The nanobody covers a largely helical face of a phage tail assembly protein from Brevundimonas, along with neighbouring loops and the edge of a strand. This surface mixes hydrophobic patches with charged side chains.

Target sequence: MSDTELQSGDDEAPAFERGVDDNGRAWVKVPLQRPLQRADNKYDHVIVRAPLGSDYQGTSLSAIHQADYNALCVVIPRITEPVIHKQDLQRMPSDDLAMISGEVVAFLYTRAQRRQLGLTE

Starting nanobody: QVQLQESGGGLVQPGGSLRLSCAASGFPFNLLDFRWYRQAPGEEREFVAFIPAVLDGTNYADSVKGRFTISRDNGKNTLYLQMNSLKPEDTAVYFCVAEFSSRFASWGQGTQVTVSS

Backbone model:
Amino acid sequence: MSDTELQSGDDEAPAFERGVDDNGRAWVKVPLQRPLQRADNKYDHVIVRAPLGSDYQGTSLSAIHQADYNALCVVIPRITEPVIHKQDLQRMPSDDLAMISGEVVAFLYTRAQRRQLGLTE
Amino acid sequence: QVQLQESGGGLVQPGGSLRLSCAASGFPFNLLDFRWYRQAPGEEREFVAFIPAVLDGTNYADSVKGRFTISRDNGKNTLYLQMNSLKPEDTAVYFCVAEFSSRFASWGQGTQVTVSS
């Protein structure tokens, strides 16, 4: 079994591409260490969108603030393009899960909280 | 700002053990992903171990599997690296690194581990 951790040490890697769509909904492009296979397409990244209120249905904001895995499994499929299903999360390399999860949690902070914590937009 | 302070390094004989600690402050500890890196003189930094915030999906470099254990205590805001069966090849400065997705990576100043008879 190969080690899923890269030798390159890319903690100095460029920031992820991010933006805001025409409706004001924030998004971030998260590169994947292990590409997703969908039919004949391979995706080396996913777009994670800022969750809307309905995306939290069946879970809670408090659980997401705590990076609760079960809460993330409810929300992530609703806000990713291509869709990341629960089965994908169950087999996802730790780095990919950490990156996606962190971006979801980051969307919950207000602008003032992000500045206080040293987070970027 | 995340601030990191490593401790627990030192001089140890081959086959010995050390436990490194990394105290973190300035960001909610339970949300941080952590890595240990090490750097021997004249070499590039080498990945050692990873512990994510979500689940216990730890990963290790092949060179340390079975000998090193990364762990965290969210109640004490402290990351650990238990290093057993130490070899001269493990001699390096060890760095803890705290990460929050793509938003930041913060490095400690490092602690020296020397394995020598």

Residues are numbered sequentially along each chain, not by an antibody scheme. All structures and changes in binding are computational predictions, and none comes from an experiment.

## Round 1: position 100

The first swap puts leucine in place of CDR3's Phe100, which rests on target Gly102, Val105, Ala106 and Leu119. Predicted affinity falls sharply. No reliable binding mode emerges, suggesting that the starting design depends on the ring to cover this patch.

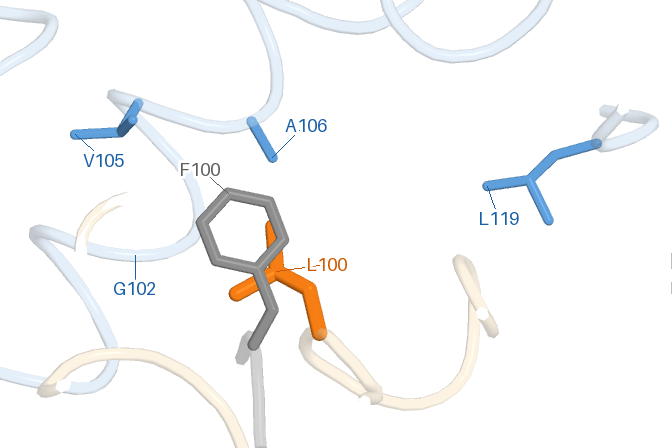
Leucine in place of Phe100 near target Gly102, Val105, Ala106 and Leu119, with the old side chain gray, the new one orange and target residues blue. Here and below, any dashes link polar atoms that lie close in one sampled model; only those that persist from model to model count as bonds in the text.

## Round 2: position 31

Proline goes in place of CDR1's Leu31, which contacts target Gln66, Val105 and Tyr109. The design ranks better and becomes the current lead. Proline keeps only the Val105 contact, but the pose shifts, bringing binder Pro28 against target Leu117 and binder Asn30 against target Gln66, while binder Ser102 loses hydrogen bonds. A stiffer, repositioned CDR1 may explain the gain.

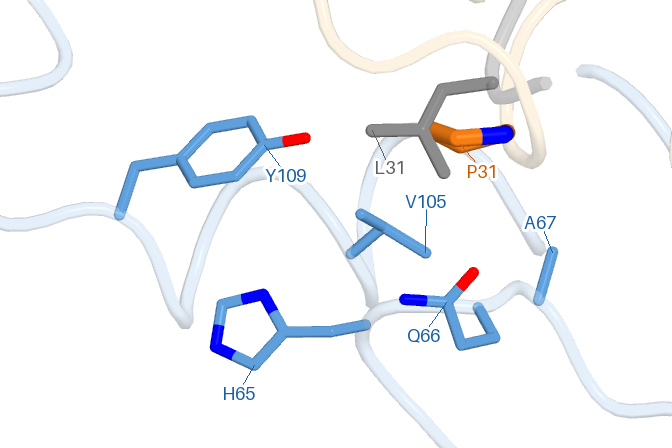
Proline in place of Leu31, with target Gln66, Val105 and Tyr109.

## Round 3: position 104

Leucine is tried in place of Phe104, a CDR3 residue lying against target Leu119. The predicted loss is large. The complex cannot be modelled with confidence, so hydrophobicity alone seems insufficient here.

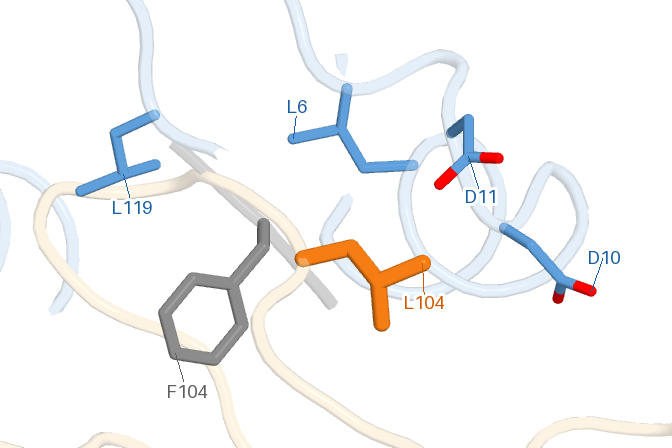
Leucine in place of Phe104, with target Asp10, Asp11 and Leu119.

## Round 4: positions 30 and 100

This round combines arginine in place of CDR1's Asn30, which hydrogen-bonds to target Gln66, with leucine in place of Phe100, which now touches target Tyr109 as well as its original patch. Predicted affinity rises sharply, and both swaps enter the current lead.

Arg30 lies against Gln66, and Leu100 covers just target Gly102 and Ala106. In the shifted pose, binder Phe27 reaches target Tyr109 and binder Ser102 regains a hydrogen bond to target Arg18. Neither swap can be credited alone. Since Leu100 was deleterious in round 1, its effect appears to depend on the CDR1 residues that accompany it.

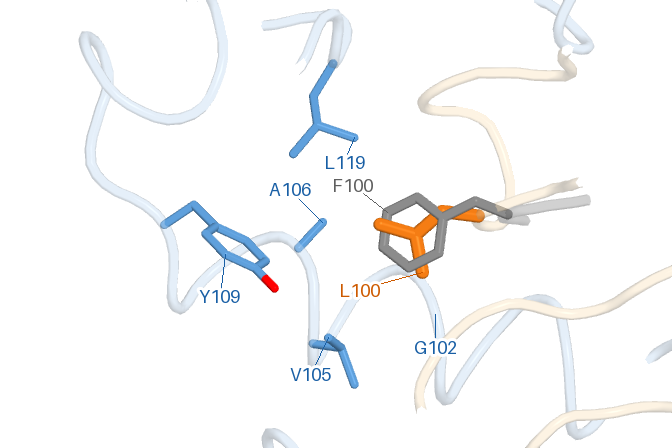
Leucine in place of Phe100, with target Gly102, Val105, Ala106, Tyr109 and Leu119.

## Round 5: position 105

CDR3's Ala105 only grazes target Asp11, Glu12 and Ala13. Leucine in its place is predicted to be strongly deleterious. The new side chain settles on target Leu119 and the pose moves, costing binder Phe27 its Leu119 contact and binder Arg35 its salt bridge to target Asp95. Leucine may favor a hydrophobic partner at the expense of the wider fit.

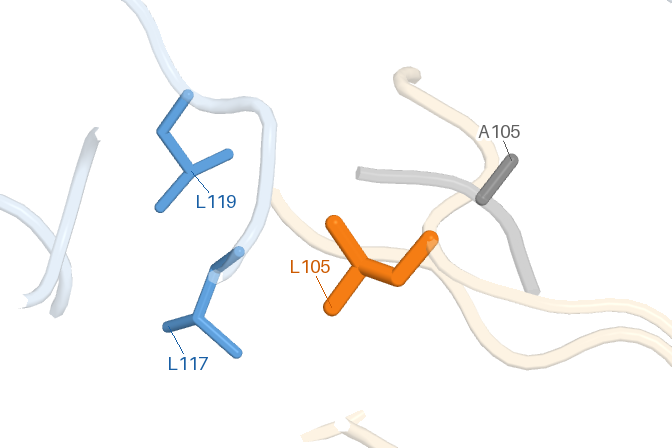
Leucine in place of Ala105 near target Leu117 and Leu119, with the old binder superimposed on the new pose.

## Round 6: position 55

Phenylalanine goes in place of CDR2's Leu55, which leans on target Tyr69. The design ranks far worse. It has no dependable pose, perhaps because the rigid ring fits poorly beside the tyrosine.

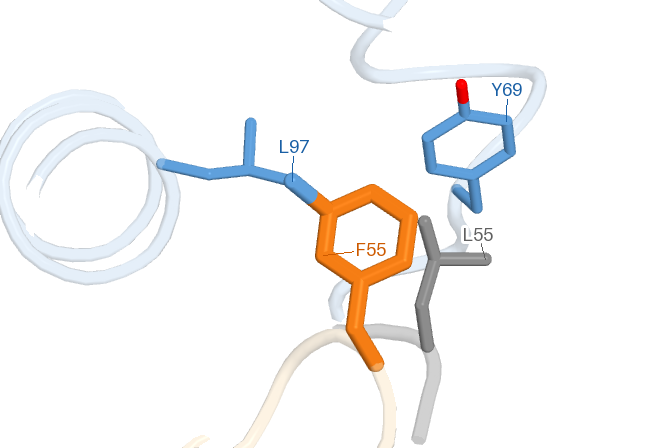
Phenylalanine in place of Leu55, with target Tyr69 and Leu97.

## Round 7: position 104

Tyrosine in place of Phe104 adds a hydroxyl to the ring that meets target Leu119. Predicted affinity falls. Tyr104 holds no consistent contact, and binder Ser102 loses backbone hydrogen bonds to target Glu103 and Thr120. The hydroxyl may displace the ring and disturb the loop.

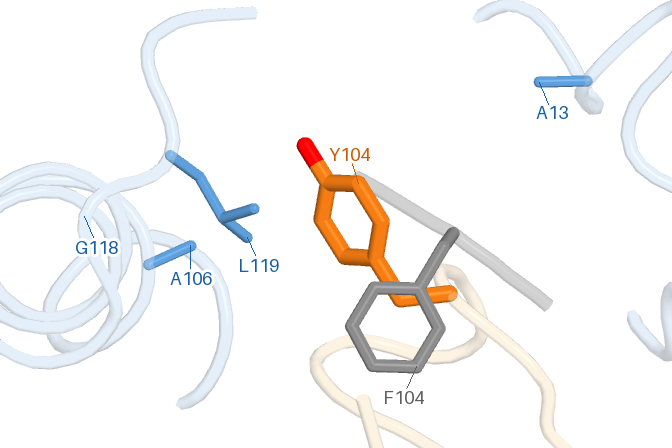
Tyrosine in place of Phe104, with target Ala13, Ala106, Gly118 and Leu119.

## Round 8: positions 55 and 101

Isoleucine goes in place of Leu55, beside target Tyr69, and tyrosine in place of CDR3's Ser101, which sits against target Gly102 and hydrogen-bonds to target Glu103 and the Met99 backbone. The pair brings a large predicted loss. No convincing complex forms. Crowding at the serine's snug site is plausible, but the isoleucine could also be responsible.

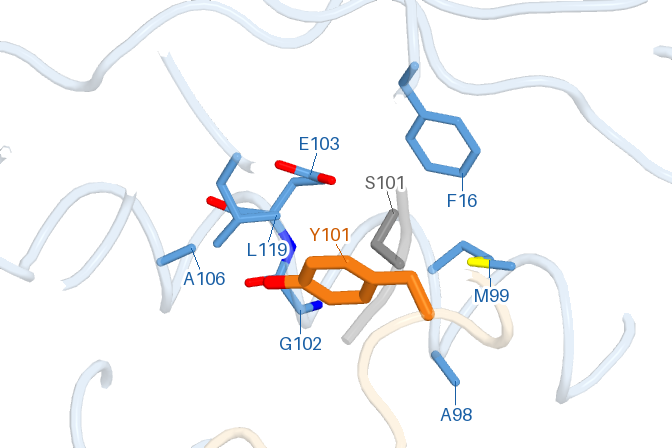
Tyrosine in place of Ser101, with target Met99, Gly102 and Glu103.

## Round 9: position 105

Lysine is tried in place of Ala105, at the fringe of target Asp11, Glu12 and Ala13. The result is a predicted gain, and the swap joins the current lead. Lys105 hydrogen-bonds to the backbone of target Asp10 and lies along Glu12 and Ala13. A long, positive side chain probably suits this acidic loop better than leucine does, although no salt bridge appears.

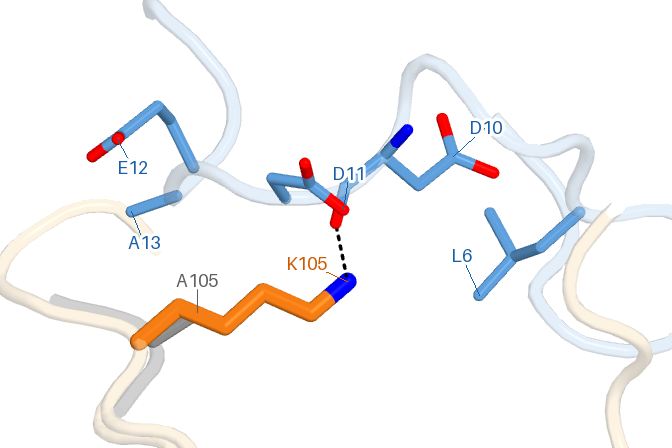
Lysine in place of Ala105, with target Asp10, Asp11, Glu12 and Ala13.

## Round 10: position 102

CDR3's Ser102 touches target Phe16 and hydrogen-bonds to target Arg18 and Glu103. With threonine in its place, the design ranks worse. Thr102 contacts target Ala13, Pro14 and Phe16 but makes none of those bonds, and binder Ser101 and Lys105 each lose one too. The extra methyl seems to disrupt a closely fitted polar network.

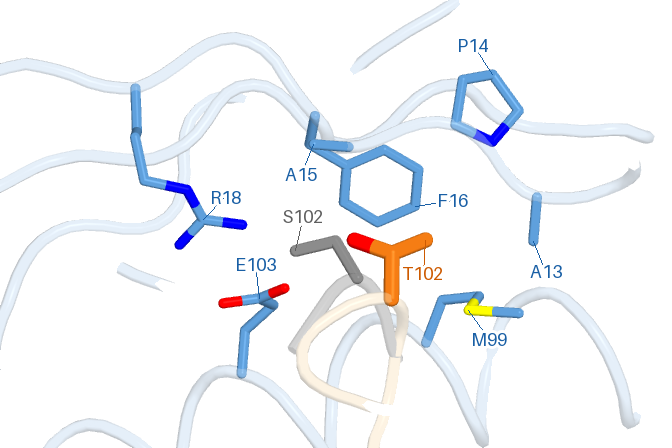
Threonine in place of Ser102, with target Ala13, Pro14, Phe16, Arg18 and Glu103.

## Round 11: positions 57 and 59

CDR2 receives isoleucine in place of Gly57 and alanine in place of Asn59, both of which hydrogen-bond to target Ser94, the glycine through its backbone. Together they are predicted to be deleterious. Ile57 merely rests on Ser94, and Ala59 has no lasting contact. The missing bonds are a likely cause, though the two effects cannot be separated.

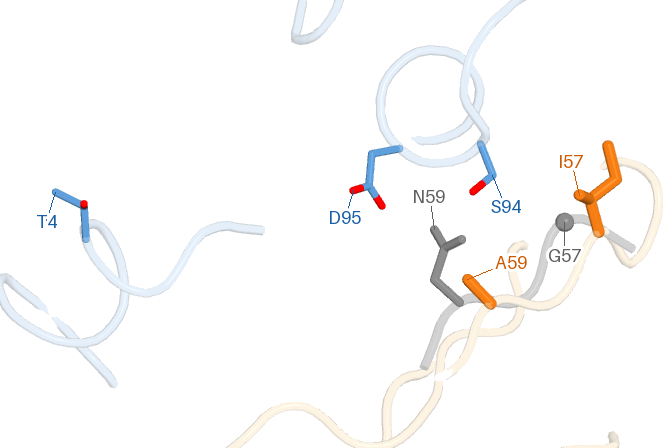
Isoleucine in place of Gly57 and alanine in place of Asn59, with target Ser94 and Asp95.

## Round 12: position 31

Serine goes in place of Pro31, which contacts target Val105. Predicted affinity falls. Ser31 gains a hydrogen bond to the backbone of target His65, but this apparently cannot make up for proline's rigidity and nonpolar contact.

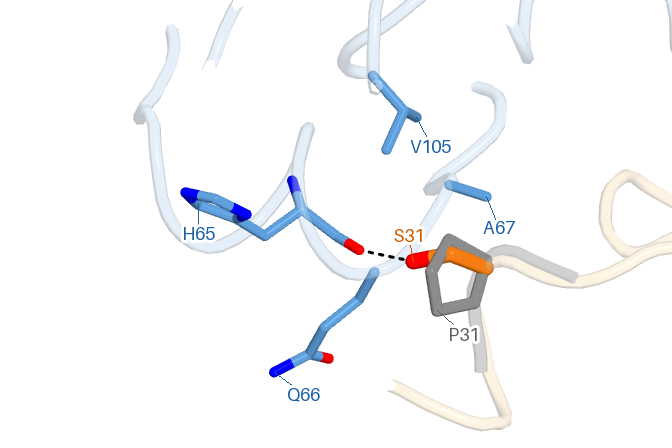
Serine in place of Pro31, with target His65 and Val105.

## Round 13: position 103

Tryptophan is tried in place of CDR3's Arg103, which forms a salt bridge with target Glu103, touches target Ala106 and hydrogen-bonds to target Thr120, but lies near the like-charged target Arg18 and Arg114. The swap is predicted to be neutral and is not kept. Trp103 spreads over Arg18, Ala106, Arg114, Leu119 and Thr120 and hydrogen-bonds to Glu103. Broader packing and relief from repulsion may offset the lost polar interactions.

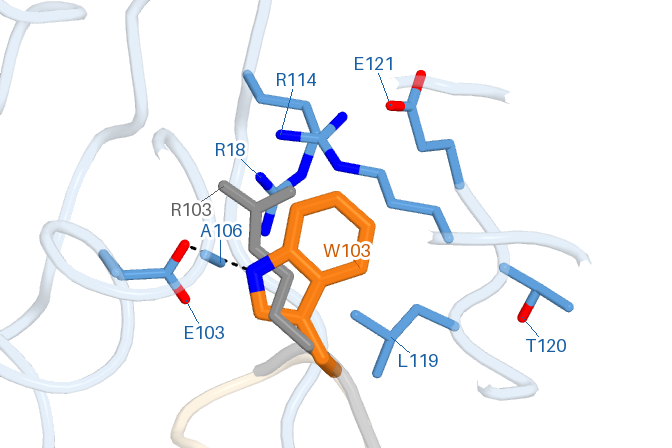
Tryptophan in place of Arg103, with target Arg18, Glu103, Ala106, Arg114, Leu119 and Thr120.

## Round 14: position 50

CDR2's Phe50 lies over target Ser94 and Asp95. Lysine in its place produces a large predicted loss. Lys50 forms a salt bridge with Asp95, yet binder Gly57 and Asn59 both lose their hydrogen bonds to Ser94. The ring may hold CDR2 in position for those bonds.

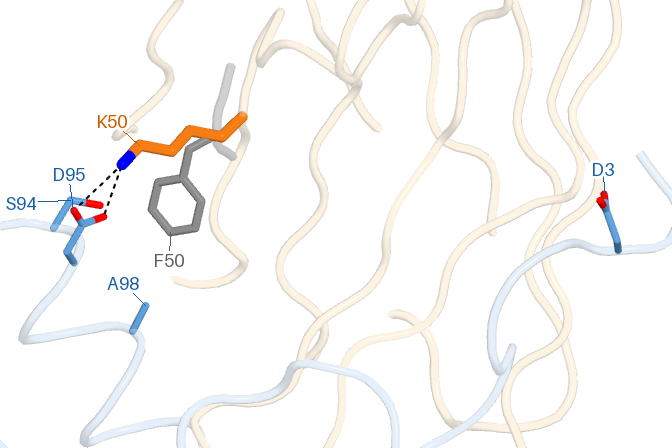
Lysine in place of Phe50, with target Ser94, Asp95 and Ala98.

## Round 15: positions 33 and 103

Threonine goes in place of CDR1's Asp33, which just brushes target Ala98, and proline in place of Arg103, the partner of target Glu103 and Thr120. The design ranks worse. Thr33 remains peripheral, Pro103 contacts only target Ala15, and the shifted pose draws binder Ser101 off target Met99 and Gly102. Proline may reshape CDR3, but neither swap is tested alone.

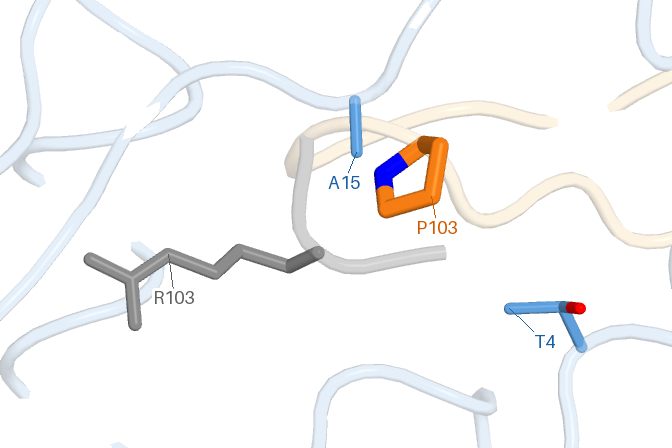
Proline in place of Arg103 near target Thr4 and Ala15, with the old binder superimposed on the new pose.

## Round 16: positions 50 and 54

This round pairs leucine in place of Phe50, over target Ser94 and Asp95, with methionine in place of CDR2's Val54, which nestles among target Ala67, Tyr69, Leu72 and Leu97. Predicted affinity falls steeply. Met54 keeps the same partners, but Leu50 loses Asp95, binder Leu55 leaves Tyr69, and binder Asn59 no longer bonds to Ser94. Either swap could be unseating CDR2.

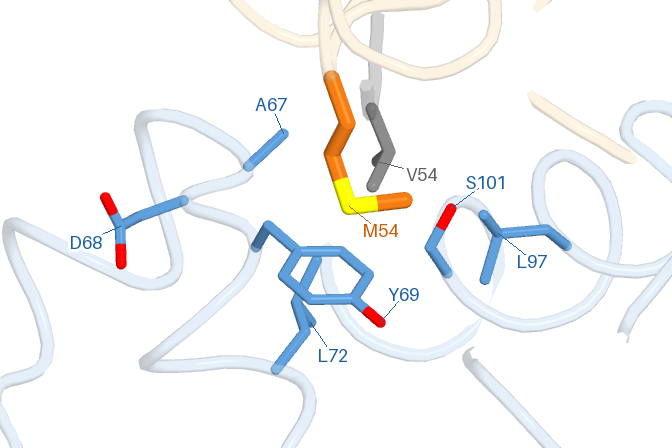
Methionine in place of Val54, with target Ala67, Tyr69, Leu72 and Leu97.

## Round 17: position 104

Serine goes in place of Phe104, next to target Leu119. The swap is predicted to be strongly deleterious. Ser104 still touches Leu119 and hydrogen-bonds to the backbone of target Gly118, but binder Arg103 and Lys105 each lose a hydrogen bond. Taken with the leucine and tyrosine results, this suggests that phenylalanine's particular shape supports the surrounding loop.

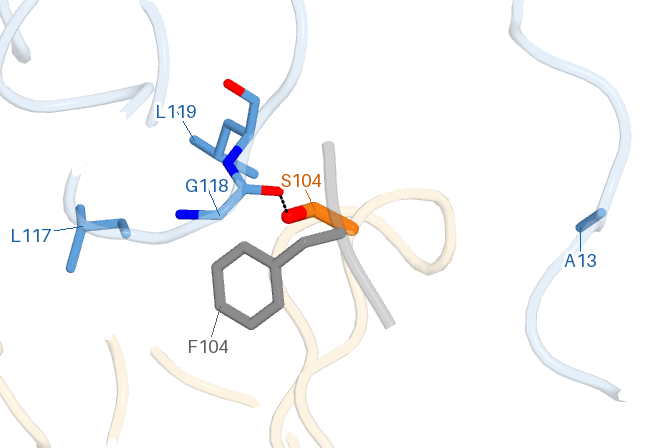
Serine in place of Phe104, with target Leu117, Gly118 and Leu119.

## Round 18: position 31

Glycine is tried in place of Pro31, the neighbour of target Val105. The outcome is a predicted loss. Gly31 only skims target His65 and Ala67. Proline thus outranks leucine, serine and glycine, consistent with a benefit from restraining CDR1.

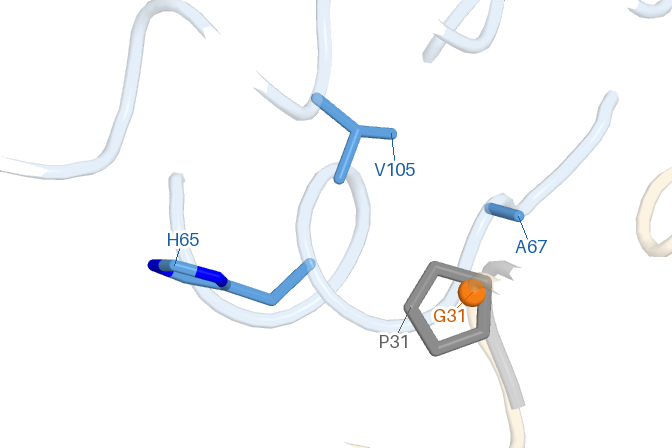
Glycine in place of Pro31, with target His65, Ala67 and Val105.

## The final design

The best design comes from round 9 and carries Arg30, Pro31, Leu100 and Lys105. It ranks far better than the start, and its interface is predicted with confidence.

Final nanobody: QVQLQESGGGLVQPGGSLRLSCAASGFPFRPLDFRWYRQAPGEEREFVAFIPAVLDGTNYADSVKGRFTISRDNGKNTLYLQMNSLKPEDTAVYFCVAELSSRFKSWGQGTQVTVSS

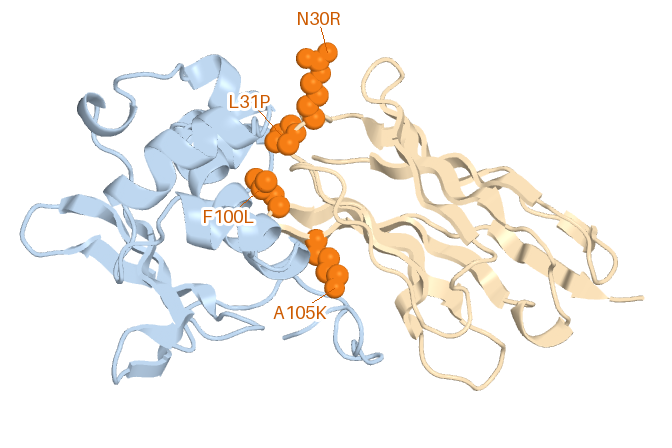
The whole final complex, with the target pale blue, the binder pale orange and side chains that differ from the start as orange spheres.

## What the predictions favor

In CDR3, the predictions favor phenylalanine at 104 against target Leu119, small serines at 101 and 102 bonding around target Glu103, and lysine at 105 along the acidic loop. Position 103 accepts arginine or tryptophan. Leucine at 100 is favored only in the company of Arg30 and Pro31, which meet target Gln66 and Val105.

In CDR2, they favor keeping Phe50, Gly57 and Asn59 around target Ser94, and the aliphatic Val54 and Leu55 at target Tyr69, although the evidence for 54, 57 and 59 comes only from paired swaps.

They disfavor extra bulk at 55 or 102, leucine at 105, a more flexible residue at 31, and every tested replacement for Phe50 or Phe104. A new hydrogen bond or salt bridge does not bring a predicted gain when it costs the contacts around it.